# A minibinder on the surface of LC3C

The surface covered by this binder combines an exposed strand edge with a neighbouring helix, and its nonpolar patches are bordered by lysines and arginines. It belongs to microtubule associated protein 1 light chain 3 gamma, or LC3C, an autophagy protein. The structures came from a prediction model, so they and all the effects on binding are presumably reasonable guesses rather than measurements.

Target sequence: EMPPFERSQELRPFKQRKCFATRKDEVTNIKSKFPNKLPVIIERYSKEKVLPLLPKTKFLAPPELSLCQFVTIIRIRNRMAIESNQAFYLLVNNRTLCGMSLTLAEIYAHNQDEDGFLYMTYASQEMFGA

Starting binder, 81 residues: SEEEAEVAQSKKYVIDFAKAHYKDKGIDSKEKIQSTIDKINAADAKKVKRLMIAAGLEDSKEHEYPIIENGFAGIKRILNQ

In silico complex, binder last:
Amino acid sequence: EMPPFERSQELRPFKQRKCFATRKDEVTNIKSKFPNKLPVIIERYSKEKVLPLLPKTKFLAPPELSLCQFVTIIRIRNRMAIESNQAFYLLVNNRTLCGMSLTLAEIYAHNQDEDGFLYMTYASQEMFGA
Amino acid sequence: SEEEAEVAQSKKYVIDFAKAHYKDKGIDSKEKIQSTIDKINAADAKKVKRLMIAAGLEDSKEHEYPIIENGFAGIKRILNQ
Repeated sequence: EMPPFERSQELRPFKQRKCFATRKDEVTNIKSKFPNKLPVIIERYSKEKVLPLLPKTKFLAPPELSLCQFVTIIRIRNRMAIESNQAFYLLVNNRTLCGMSLTLAEIYAHNQDEDGFLYMTYASQEMFGA
Repeated sequence: SEEEAEVAQSKKYVIDFAKAHYKDKGIDSKEKIQSTIDKINAADAKKVKRLMIAAGLEDSKEHEYPIIENGFAGIKRILNQ
């Protein structure tokens, strides 16, 4: 599902599209309207060659949701091949694999950005030091 | 028809989500899993849409962001109606 005509379709990272003040204001507004949700940014790993781009990158998720369930939701929403053999990893802050049984609340508490978003990156290959 | 195919596909997505939830929690009761599947398959189109939104598999029209509700707990609440 990665045709040649998607050559220049990769968007700049969210942090490069919006300045810190704007991102922080967005989180403040989100928390005012949805105090029981965690704001999460999900982006494709910059060197990913197999998985397609997500149609949306900004999600509000319940803090009690496990990473396992979150991964399942993301796979289904984007109609990725949900075949049992397709590897799919979510990395926190573009580097850390978290345990699938951890809740998003636990991940957010230790990994949220200074702007208040939790940043995740998806990839089809396990990172060997990056 | 197209409507019937869409409902069937949505049921499959909700079932996949439910199975993933049971696997994540280490719940392997065939009776419990099958009961959940049967309830999903028995749901009419309106209830299936509510299940999709509650599981976070489809957006609600009410919000500008994709909002994932309370995941499986929301599914259970709707199925027990």

At the outset, the binder's first helix lay against the target's helix around Thr72, Ile73 and Ile76, while a long binder loop ran beside the target's strand at Lys58 to Ala61. Each trial changed the current lead, initially this starting design, and was compared with it.

## The loop and the strand edge

The first trial, Ile67Val, left predicted affinity essentially unchanged. Valine rested on the target's Phe34 and Leu60 just as isoleucine had, so the extra carbon seemed dispensable. The starting design stayed.

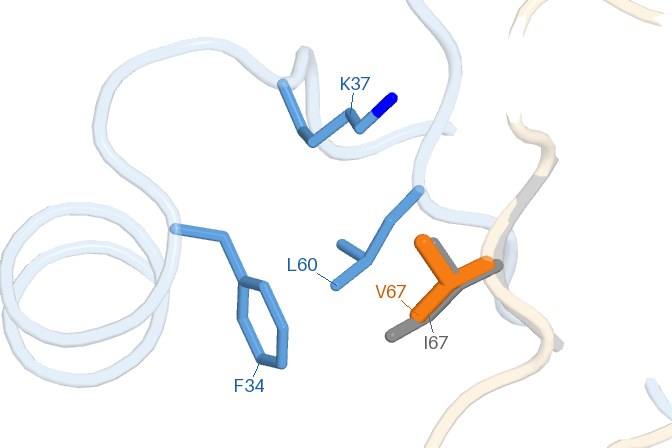
Ile67Val near the target's Phe34, Lys37 and Leu60, with the old side chain gray, the new one orange and target residues blue. Each close-up shows one of several predicted models, with close polar atoms joined by dashes; the text goes by what most predictions agree on, which may be fewer bonds.

Tyr13Asp/Glu69Val gave a better predicted binder and became the current lead. In the first helix, Asp13 kept tyrosine's contact with the target's Ile76 and added a salt bridge to Arg79. In the loop, Glu69 had only grazed the target, whereas Val69 sat against its Ala61 and Pro62 and made backbone hydrogen bonds to Lys37 and Leu60. The pose shifted too, bringing the binder's Ile67 onto the target's strand. Both changes made chemical sense, but their contributions could not be separated.

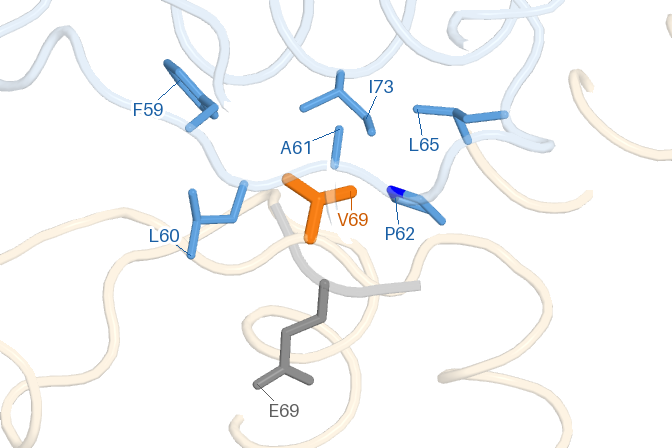
Glu69Val near the target's Leu60, Ala61 and Pro62, with the old binder laid onto the new pose.

With Lys12Ser/Val69Asp, predicted affinity decreased, and the pair was dropped. Lys12, in the first helix, had hardly reached the target, and serine made no lasting contact. Asp69 kept the bond to the target's Lys37 but lost the Leu60 bond and the packing on Ala61 and Pro62. A charge probably suited this nonpolar patch poorly, though the pair alone could not establish that.

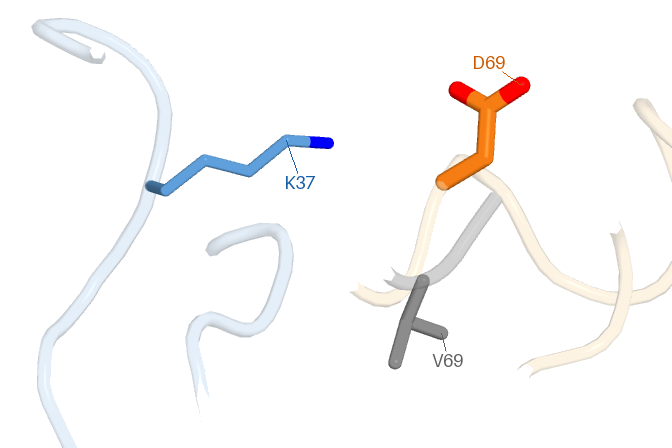
Val69Asp and the target's Lys37, with the old binder laid onto the new pose.

Tyr65Gln, also in the loop, was expected to hurt a great deal and was discarded. Tyrosine had both leaned on the target's Lys58 and hydrogen-bonded to it, while glutamine merely brushed Lys56. An aromatic ring offers a broad face to a lysine's carbon chain, which a flexible amide presumably could not replace.

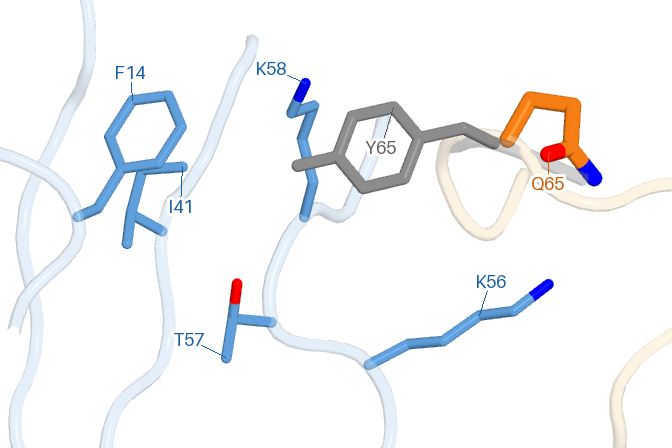
Tyr65Gln with the target's Lys56, Thr57 and Lys58.

## The first helix

His21Asn made no appreciable difference to predicted binding. Histidine had scarcely met the target's Gln69, and now both Asn21 and the binder's Asp24 hydrogen-bonded to it. Exposed hydrogen bonds often gain little, because they replace bonds to water. The current lead kept histidine.

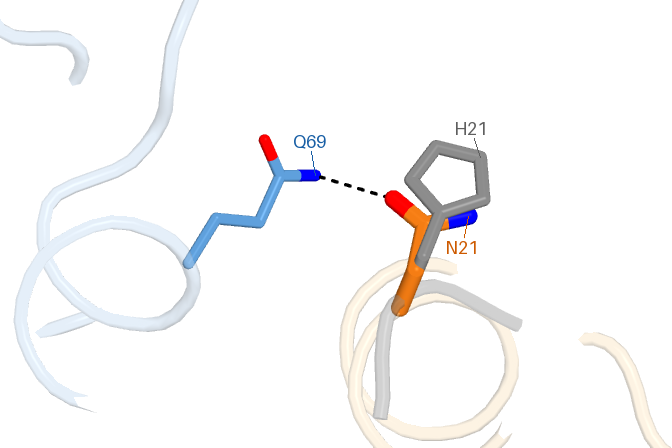
His21Asn beside the target's Gln69.

Asp24Gln produced a much poorer predicted binder and was set aside. Glutamine still touched the target's Cys68 but lost aspartate's hydrogen bond to Ser66. The site appeared to favor a short, charged acceptor over a longer, neutral one.

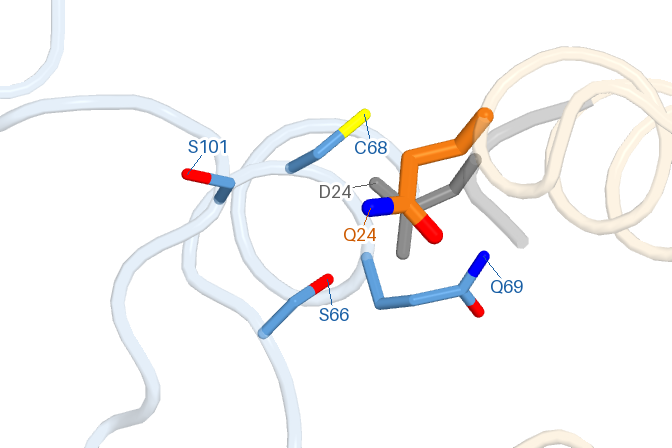
Asp24Gln among the target's Ser66, Cys68, Gln69 and Ser101.

## Loop side chains along the strand

Ile67Leu lowered predicted affinity, so isoleucine stayed. Leucine preserved the backbone bonds to the target's Lys58 and Leu60 and the contact with Phe59, but no longer reached Lys56 or Arg77. The binder's Val69 also came off the target's Ala61. Isoleucine and valine branch at the beta carbon, which favors an extended backbone, and leucine's different shape may have mattered.

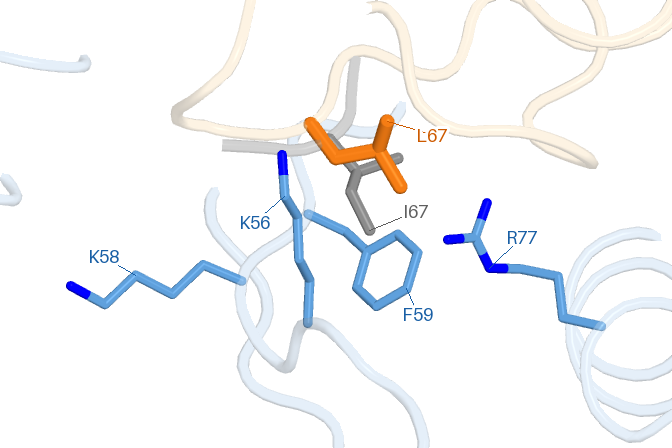
Ile67Leu with the target's Lys56, Lys58, Phe59 and Arg77.

His21Trp/Val69Met was expected to hurt and was not kept. Tryptophan lay against the target's Gln69, which histidine had only skimmed. Methionine retained valine's backbone bonds and traded the target's Pro62 for Phe59, Phe70 and Ile73. These broader contacts did not explain the decline, and either larger side chain could have caused it.

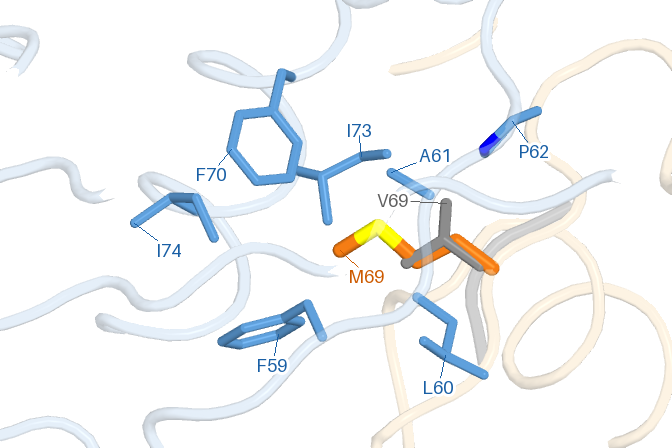
Val69Met among the target's Phe59, Ala61, Phe70 and Ile73.

Val69Asp on its own was a poorer predicted binder, leaving the current lead in place. Aspartate gave up valine's packing and backbone bonds and only hovered near the target's Lys37 and Pro62. This change was thus sufficient for a decline without Lys12Ser, probably because a carboxylate is costly to bury.

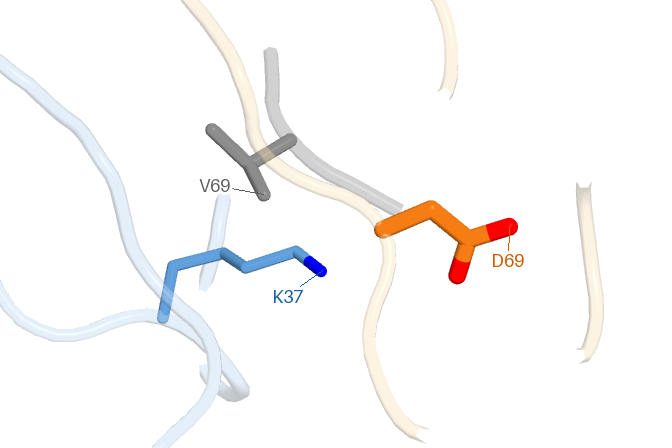
Val69Asp alone near the target's Lys37, with the old binder laid onto the new pose.

Glu64Pro increased predicted affinity and was carried forward. Glutamate had made only glancing contact with the target's Lys56, whereas proline's backbone hydrogen-bonded to it. The binder's Tyr65 gained a bond to the backbone of the target's Lys58, and the binder's Ile68 settled against Leu60. Proline restricts backbone rotation, so it may have held the loop in a suitable shape.

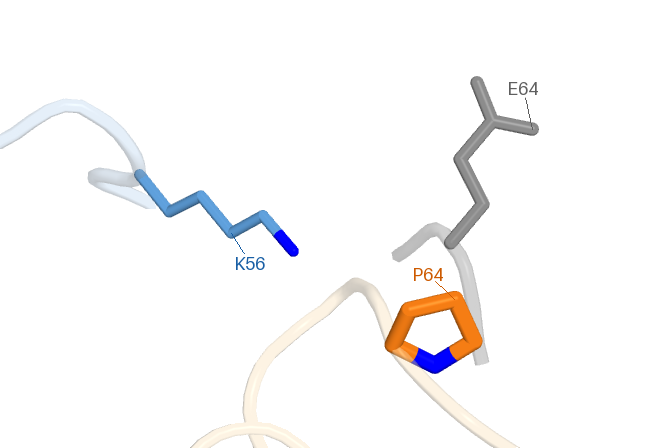
Glu64Pro beside the target's Lys56.

Predicted affinity held steady with Asp59Gln, which was not adopted. Salt bridges from this loop position to the target's Lys56 and Arg77 disappeared, as did the binder's Pro64 bond, while its Leu57 gained a backbone bond to Arg77. The bridges were perhaps worth little, or their loss was offset.

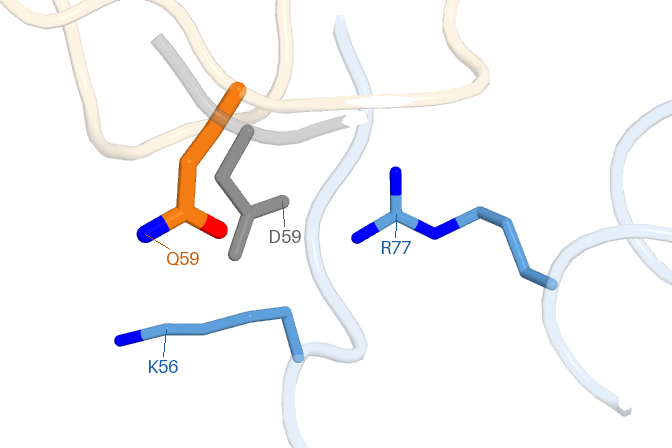
Asp59Gln with the target's Lys56 and Arg77.

Val69Ser sharply decreased predicted affinity and was rejected. Serine kept the backbone bond to the target's Lys37 but lost the one to Leu60, along with the packing on Ala61 and Pro62. Since an uncharged residue also fared badly, the likely need here was nonpolar surface.

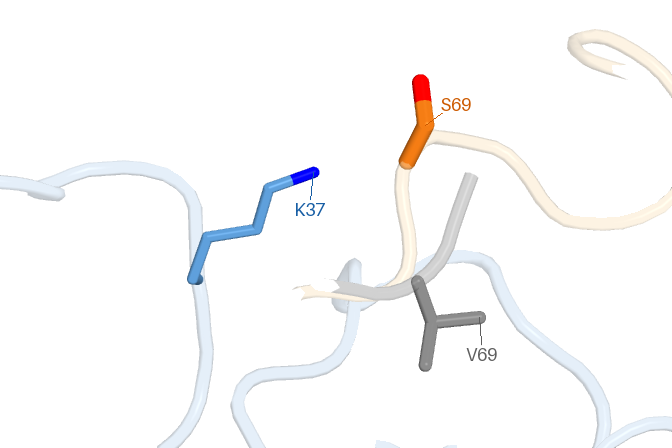
Val69Ser and the target's Lys37, with the old binder laid onto the new pose.

Ile67Thr was predicted to bind about as well as the current lead, which stayed. Like leucine, threonine kept the backbone bonds and the target's Phe59 while losing Lys56 and Arg77. Those lost contacts therefore hardly explained leucine's result. Beta branching, shared by isoleucine, valine and threonine, fitted the pattern better.

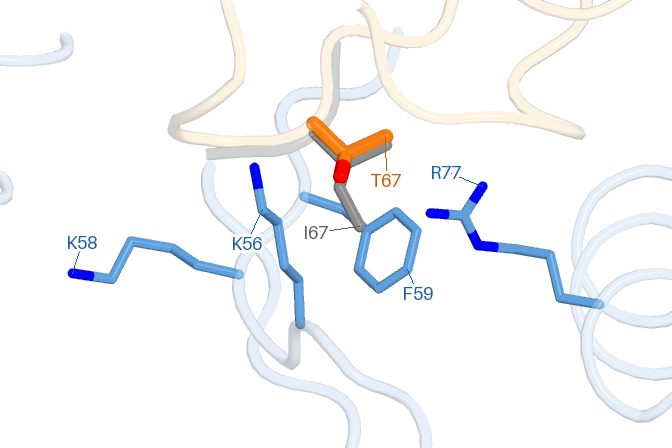
Ile67Thr with the target's Lys56, Lys58, Phe59 and Arg77.

## Between the target's strand and helix

Leu57Arg/Ile67Thr was a far poorer predicted binder and was abandoned. The model could not place it reliably, so there were no new contacts to read. Because Ile67Thr alone had been neutral, suspicion fell on Leu57Arg. That loop leucine had covered the target's Ile73 and Ile76, and arginine would presumably bring a positive charge onto this greasy patch, near the target's Arg77 and Arg79.

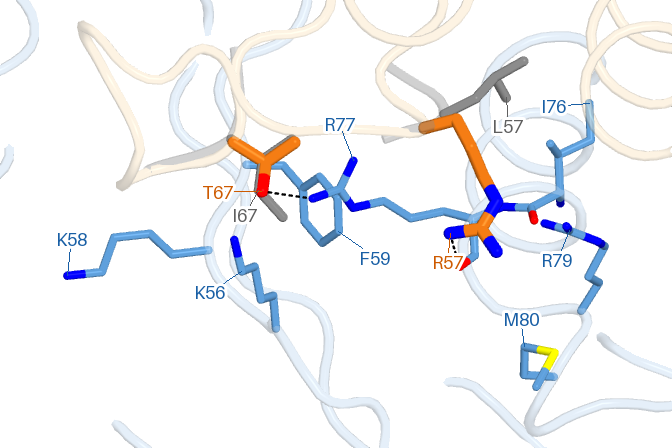
Leu57Arg/Ile67Thr with target residues including Phe59, Ile76, Arg77 and Arg79.

Pro66Tyr was expected to help, and it became the current lead. Proline had rested on the target's Lys58 and Leu60. Tyrosine formed backbone hydrogen bonds with both and packed against Lys56, Phe59, Ile73 and Arg77. Unlike proline, it has a backbone NH to donate, and its ring could span strand and helix, so both features plausibly contributed. The pose shifted again, with the binder's Gln9 reaching the target's Arg79 and the binder's Ile67 returning to Phe34 and Leu60.

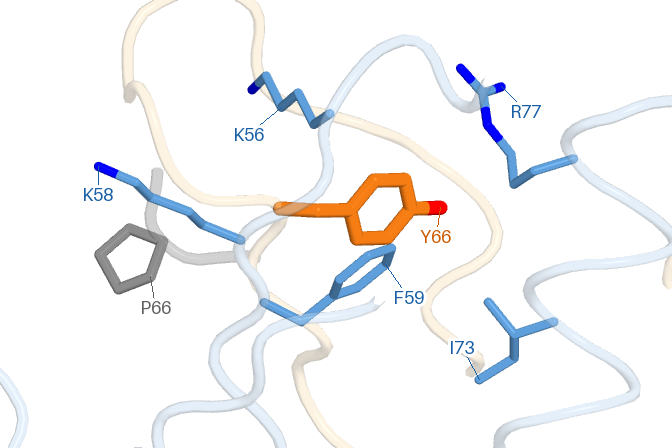
Pro66Tyr among the target's Lys56, Lys58, Phe59, Ile73 and Arg77, with the old binder laid onto the new pose.

## The end of the first helix

Asp24Ser brought a large decrease in predicted affinity and was not retained. Aspartate had by now been touching the target's Cys68 and hydrogen-bonding to Ser101. Serine bonded to Ser66 instead, while the binder's Phe17 left the target's Thr72 and its Tyr66 left Ile73. Together with Asp24Gln, this suggested that the carboxylate itself helped seat the helix, and that just any hydrogen bond would not do.

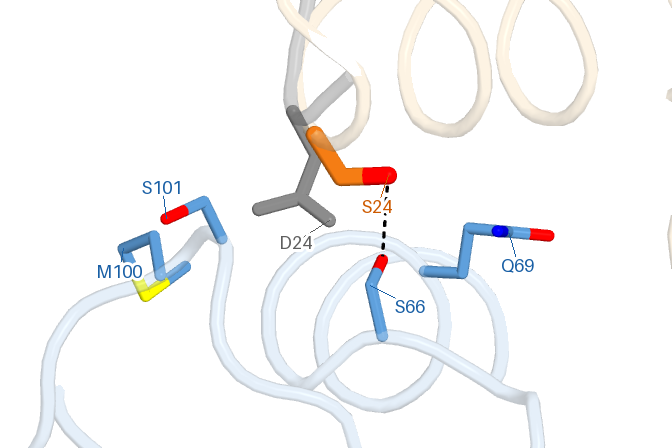
Asp24Ser near the target's Ser66, Gln69, Met100 and Ser101, with the old binder laid onto the new pose.

## The whole interface

The best design overall carried Tyr13Asp/Glu64Pro/Pro66Tyr/Glu69Val. It was a far better predicted binder than the start, with a confidently modelled interface.

Final sequence: SEEEAEVAQSKKDVIDFAKAHYKDKGIDSKEKIQSTIDKINAADAKKVKRLMIAAGLEDSKEHPYYIIVNGFAGIKRILNQ

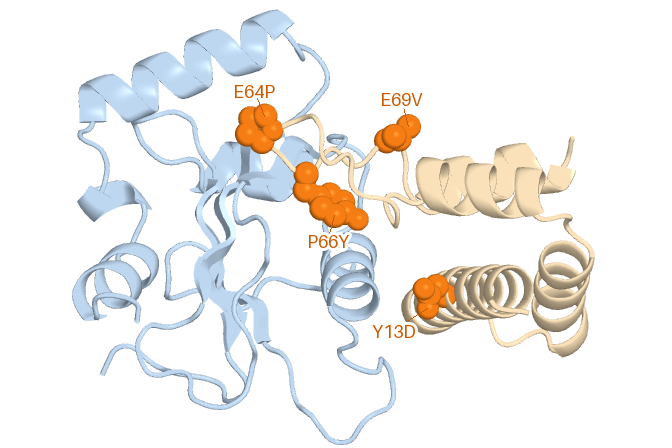
The final complex, with the target pale blue, the binder pale orange and side chains that differ from the start as orange spheres.

For this target, the predictions favored an extended binder loop that paired with the backbone of the target's Lys58 and Leu60. Within that loop, they favored proline at 64, tyrosines at 65 and 66, a beta-branched residue at 67 and valine at 69, although the valine comparisons preceded the last shift in pose. The binder's Ile68, never varied, ended up filling the nonpolar patch around the target's Phe70 and Ile73.

Against the target's helix, the predictions favored the binder's nonpolar Leu57 and its Asp24, with the untested Phe17 supplying further packing. Asp13 complemented the target's Arg79, though its benefit was never isolated. Binder positions 21 and 59 tolerated neutral amides. The changes to avoid, by these predictions, were aspartate or serine at 69, glutamine at 65, leucine at 67, neutral replacements for Asp24 and, most likely, a positive charge at 57.